Scientist: The target is a bacterial archease: MAAKRGGGRKAPAPSFSLLPHTSEASVRAHGRTWAELHMNAAKGLMALWGLDAGKAQWNEKVSFQSDTPEDLLVVWLEELVYRLSARGEVWAGGRAVEATGRSLALNASWRALGEGERPAREVKAATYHGLKVERAAGLFSATVILDV

The starting design is a 75-residue minibinder: MLEVVLRDADGNVLAEYTLKDGEQVEVEIGGIRLVFNVSDLSPGGRVSHREIVFNDDVSAEEVRAAVEAAIERAR

The two are predicted to dock like this:
Amino acid sequence: MAAKRGGGRKAPAPSFSLLPHTSEASVRAHGRTWAELHMNAAKGLMALWGLDAGKAQWNEKVSFQSDTPEDLLVVWLEELVYRLSARGEVWAGGRAVEATGRSLALNASWRALGEGERPAREVKAATYHGLKVERAAGLFSATVILDV
Amino acid sequence: MLEVVLRDADGNVLAEYTLKDGEQVEVEIGGIRLVFNVSDLSPGGRVSHREIVFNDDVSAEEVRAAVEAAIERAR
């Protein structure tokens, strides 16, 4: 691995910087497994929305296939975005039953958005901008920029 | 076509129905609002089957009534 370690010892490794007056936000996620990467990315999106998992109300499986890990991550986060915006359905956890670089299947738990409950921020899309799933020292990492 | 299956916490089928393109069904069961439609806009592609397993016990009578009412409204 020839990843360039930044000589930036001056800046402790912040997870991200917020840019004032932008329509962008990001989630940086890590995982020792593919499953952890995807679950942690989804948790980051939930945190951005300011939505708690709450009490799961139903289980409903989801599965995805993609040619690249980057595409798979985007498709997964887009599912969460779509369900919230189009159906008022909130991800409430669950476990991956399969997770590889090209596939993700979950026994997912869901709940309905409560009356009057709104995300703190709207998310229009997960984007591919600068997206790369990297693996170093047994840890998968990715930063997904969101269009807000 | 969208096939919808609703199950109780034990896995028993409470209702099963099919929606045609253009139909949308809103069902409220125990305070849970669910919307079913045929959607080509899902990120993972066309959804043709949804199987919902409720976590808490739901009344089979409540589910049947709610589904019947929702289908009637969609006609």

How does it sit?

Colleague: Every structure and binding outcome here comes from computation, not experiment. The binder pairs with a target strand, with backbone hydrogen bonds from its Val53 and Asn55 to target Asn59 and Gln57. Binder Ile32, Leu34 and Ile52 gather around target Trp58, while binder Arg50 forms salt bridges with target Glu60 and Glu89. A binder loop carrying Pro43 rests against the target helix bearing Glu78, Glu79 and Tyr82.

Scientist: Taking this as the parent, what do the binder swaps P43K, I52W and F54K do?

Colleague: The variant scores far below the parent and has no reliable pose. Binder Pro43 loses its predicted seat on the helix, and tryptophan may be too bulky for Ile52's place against target Trp58 and Glu60, but the swaps cannot be separated.

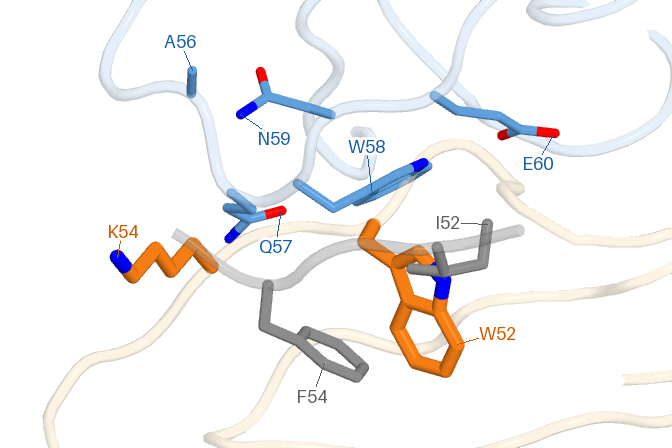
I52W and F54K overlaid on the parent's pose near target Trp58 and Glu60, with old side chains gray, new ones orange and target residues blue. Each close-up shows one of several predicted models, with close polar atoms joined by dashes; the text follows the consensus of the predictions, so the two can differ.

Scientist: What about S39L, E51K and N55D?

Colleague: Predicted affinity falls sharply, and the pose is uncertain. Leucine cannot reproduce binder Ser39's hydrogen bond to target Tyr82, and aspartate brings a charge beside the paired strands. Either could contribute.

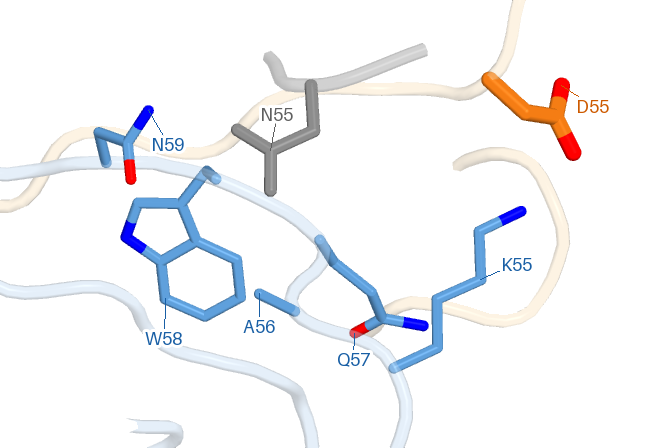
N55D overlaid on the parent's pose near target Gln57 and Asn59.

Scientist: And I52L, F54M and N55H?

Colleague: This variant is predicted to bind far worse, with no dependable placement. Leucine branches differently from isoleucine and histidine is larger than asparagine, so the fit along target Gln57 and Trp58 may suffer.

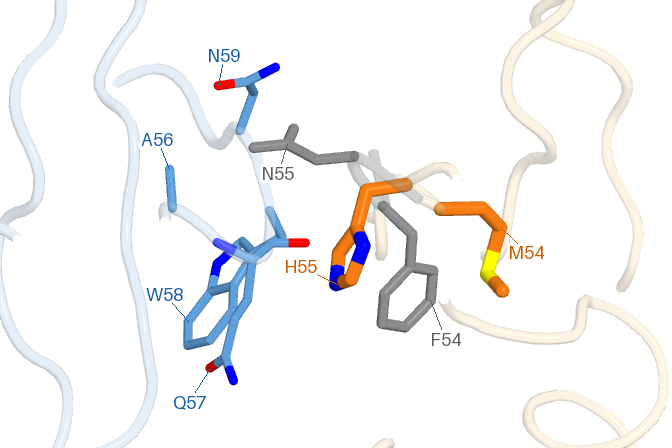
N55H and F54M overlaid on the parent's pose near target Gln57 and Trp58.

Scientist: How do G44S and N55A fare?

Colleague: The pair is predicted to be beneficial and becomes the parent. Binder Ser44 packs against target Phe64, which glycine only grazed. Binder Ala55 gives up asparagine's hydrogen bonds to target Ala56 and Asn59 and its Trp58 contact, but keeps the backbone bond to Gln57. Those side-chain bonds appear dispensable, though either swap could supply the gain.

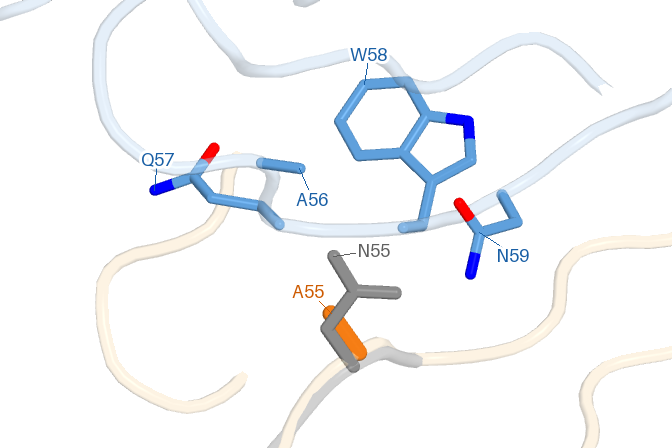
N55A beside target Ala56, Gln57, Trp58 and Asn59.

Scientist: What happens with R33N, L34I and R50I?

Colleague: They score far below the parent, without a credible pose. Isoleucine cannot make binder Arg50's salt bridges to target Glu60 and Glu89, a plausible cause, although L34I also reshapes a contact with target Trp58.

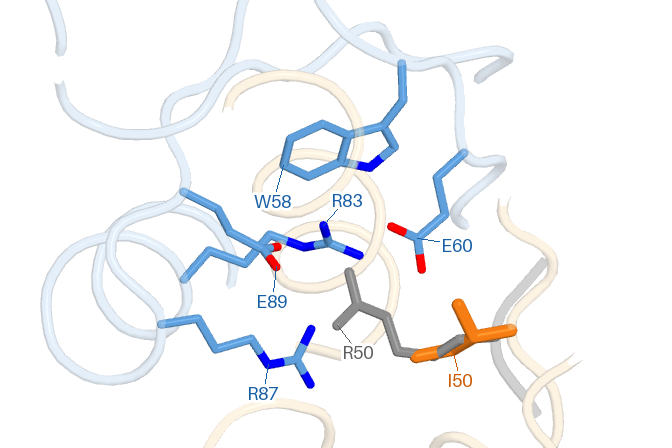
R50I overlaid on the parent's pose near target Glu60 and Glu89.

Scientist: And R50I with F54R and A55Q?

Colleague: Predicted affinity again falls steeply, leaving the pose unresolved. The shared swap points toward binder Arg50, but larger polar side chains also arrive near target Gln57.

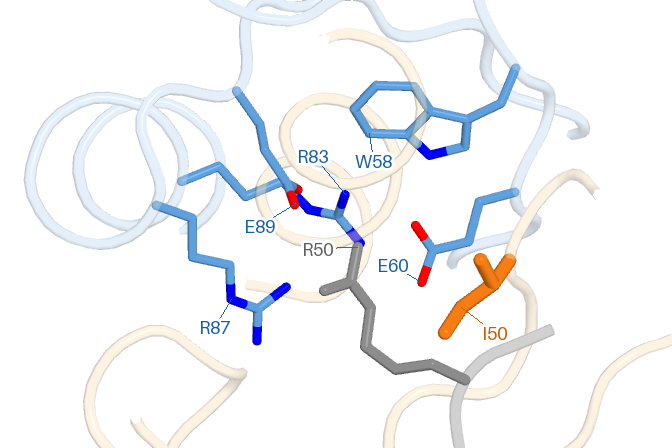
R50I overlaid on the parent's pose near target Glu60, Arg87 and Glu89.

Scientist: What about I32Q, D40S and E51A?

Colleague: These are predicted to be strongly deleterious, and no convincing pose emerges. In the parent, binder Ile32 packs against target Gln57 and Trp58, and binder Asp40 hydrogen-bonds to target Tyr82. Polar glutamine may suit the first site poorly, and serine may be too short for the second.

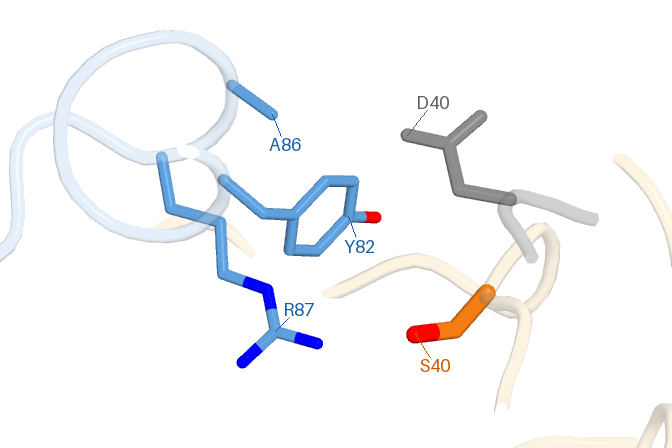
D40S overlaid on the parent's pose near target Tyr82.

Scientist: How about R33P, V38A and P43S?

Colleague: The variant scores above the parent and replaces it. Binder Pro33 settles against target Ala112, which arginine hardly reached. Binder Ser43 trades proline's Tyr82 contact for hydrogen bonds to target Glu79 and the Val75 backbone, while binder Ala38, like valine, makes no lasting contact. The loop also loses its packing on target Phe64, so the gain has no clear single source.

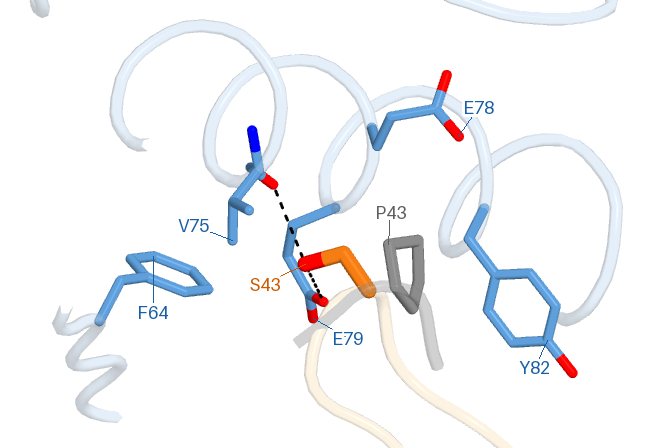
P43S beside target Val75, Glu78, Glu79 and Tyr82.

Scientist: What do V35I and V53Q do?

Colleague: They are predicted to be neutral, so the parent stays. Binder Ile35, like valine, only brushes target Arg87. Binder Gln53 keeps the bond to target Asn59, which runs through the backbone and needs no particular side chain.

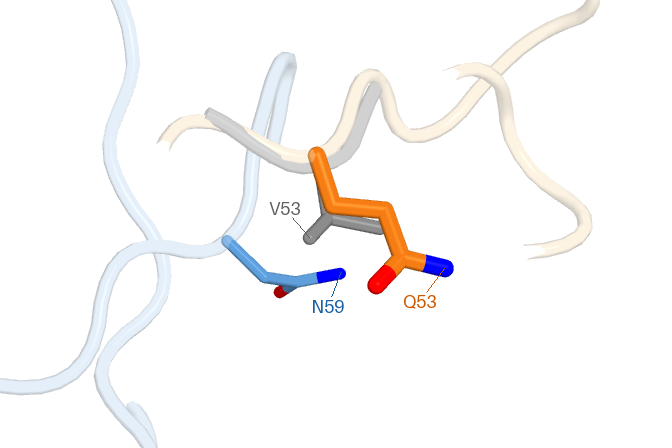
V53Q beside target Asn59.

Scientist: And V53Q with D56E?

Colleague: That scores about level with the parent. The strand pairing persists, and binder Glu56 makes the same salt bridge to target Lys55 as aspartate, suggesting either acid serves.

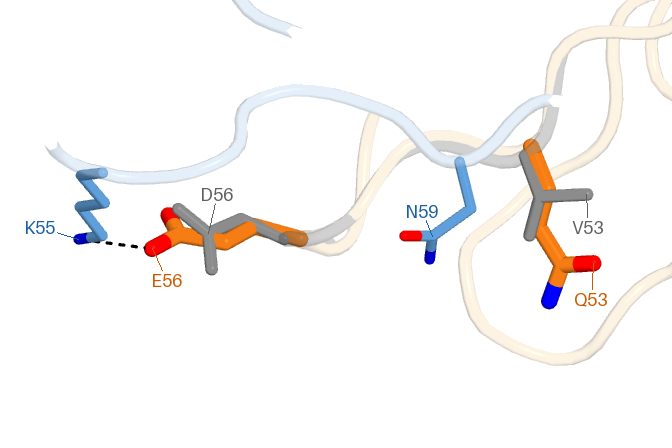
V53Q and D56E beside target Asn59 and Lys55.

Scientist: What about V35I, L41P and V53Q?

Colleague: Predicted affinity hardly moves. Binder Ile35 now packs against target Arg87. Binder Pro41 still touches target Tyr82 but loses leucine's backbone hydrogen bonds to Tyr82 and Arg87, and binder Ser43 loses some helix contacts. Gains and losses may cancel.

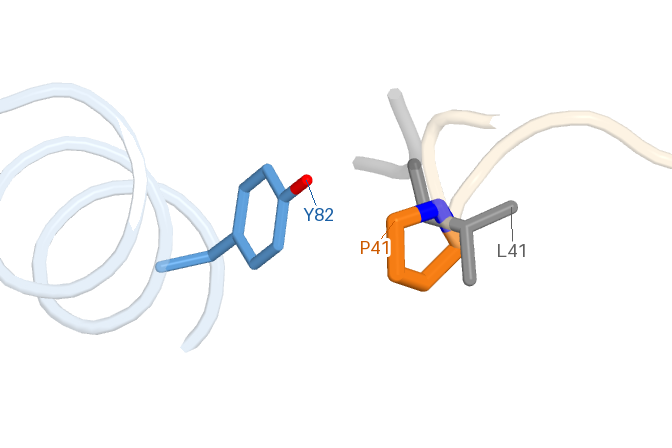
L41P beside target Tyr82.

Scientist: How do V25I, V35I and S43P fare?

Colleague: Predicted affinity rises, making this the parent. Binder Pro43 exchanges serine's hydrogen bonds for packing across target Glu78, Glu79 and Tyr82. Binder Asp40 and Ser42 engage Tyr82, Ser44 regains target Phe64, and Ile35 rests on target Arg87. Binder position 25 stays off the interface. Proline may organize the loop, but improved variants have carried both proline and serine here, and neither swap is isolated.

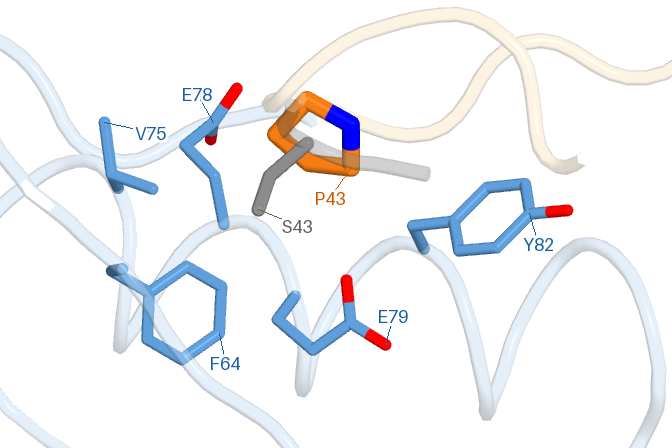
S43P beside target Glu78, Glu79 and Tyr82.

Scientist: What about L34F, I35Q and F54M?

Colleague: The set is predicted to be neutral and is not kept. Binder Phe34 covers target Trp58 as leucine does, Gln35 loosens the contact with target Arg87, and Met54 stays as peripheral as phenylalanine. F54M therefore seems an unlikely sole cause of the earlier drop with I52L and N55H.

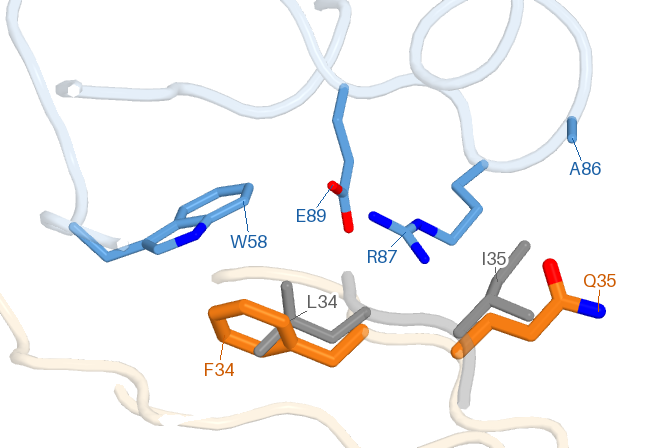
L34F and I35Q beside target Trp58 and Arg87.

Scientist: And I32F, S42H and S44A?

Colleague: This variant is predicted to bind worse. Binder Phe32 adds a contact with target Ala112 and His42 adds a hydrogen bond to target Glu79, while Ala44 loses serine's packing on target Phe64. That loss or crowding might matter, but the contacts alone do not explain the decline.

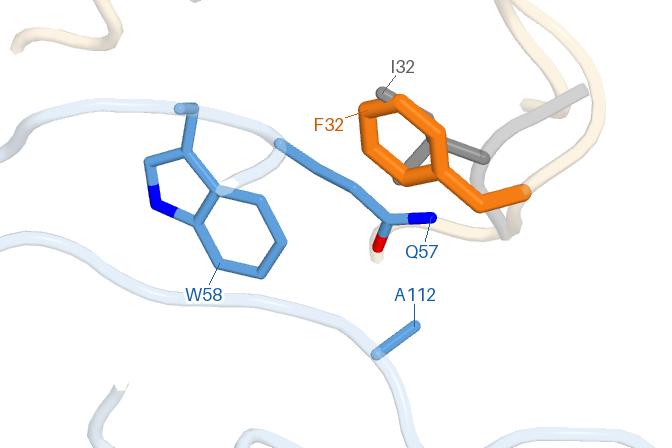
I32F beside target Gln57, Trp58 and Ala112.

Scientist: What do L34R, R50H and E51L do?

Colleague: They score far below the parent, with no trustworthy pose. Arginine puts a charge in binder Leu34's nonpolar place against target Trp58. Histidine, shorter and mostly uncharged, probably cannot sustain binder Arg50's salt bridges.

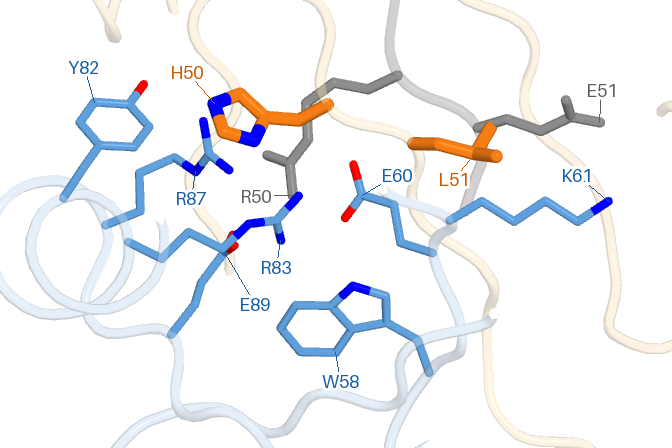
R50H and E51L overlaid on the parent's pose near target Glu60 and Glu89.

Scientist: How about L34W and I52N?

Colleague: The pair is predicted to be strongly deleterious, and the binder shifts to another pose. Its Trp34 has no stable target contact, and its Asn52 touches target Trp58 but loses Glu60. Too much bulk at one position and polarity at the other may spoil the cluster around Trp58.

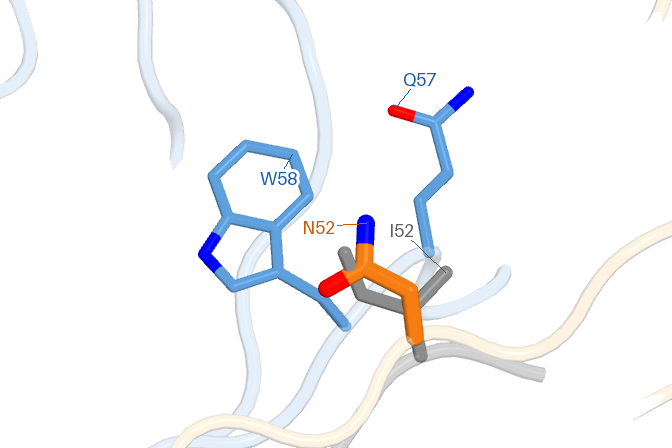
I52N near target Gln57 and Trp58, with the old binder overlaid on the new pose.

Scientist: Which design comes out best?

Colleague: The parent carrying V25I, R33P, V35I, V38A, G44S and N55A, with Pro43 restored. It scores far above the start and has a confidently predicted interface: MLEVVLRDADGNVLAEYTLKDGEQIEVEIGGIPLIFNASDLSPSGRVSHREIVFADDVSAEEVRAAVEAAIERAR

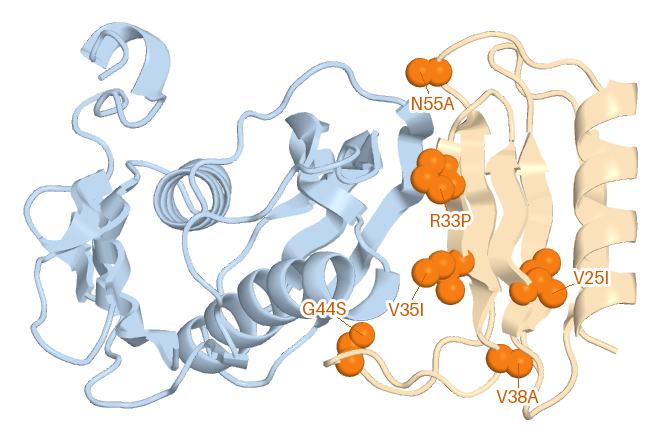
The final complex, with the target pale blue, the binder pale orange and side chains that differ from the start as orange spheres.

Scientist: So what does this target want from a binder?

Colleague: The predictions favor moderately sized nonpolar side chains around target Trp58: binder Ile32, Ile52, and leucine or phenylalanine at 34. They favor backbone pairing through binder positions 53 and 55, with valine or glutamine at 53 and a small alanine at 55, followed by an acid at 56 facing target Lys55. Binder Arg50 bridges target Glu60 and Glu89 despite nearby Arg83 and Arg87, and every variant replacing it loses a reliable pose.

Along the helix, the best model has binder Asp40, Ser42 and Pro43 around target Tyr82, with binder Ser44 on target Phe64. Binder Pro33 and Ile35 add packing on target Ala112 and Arg87.

The predictions argue against replacing binder Arg50, putting polar residues or tryptophan in the cluster around target Trp58, or placing charge or bulk at binder position 55. Since the swaps all come in groups, each single-position preference remains an inference.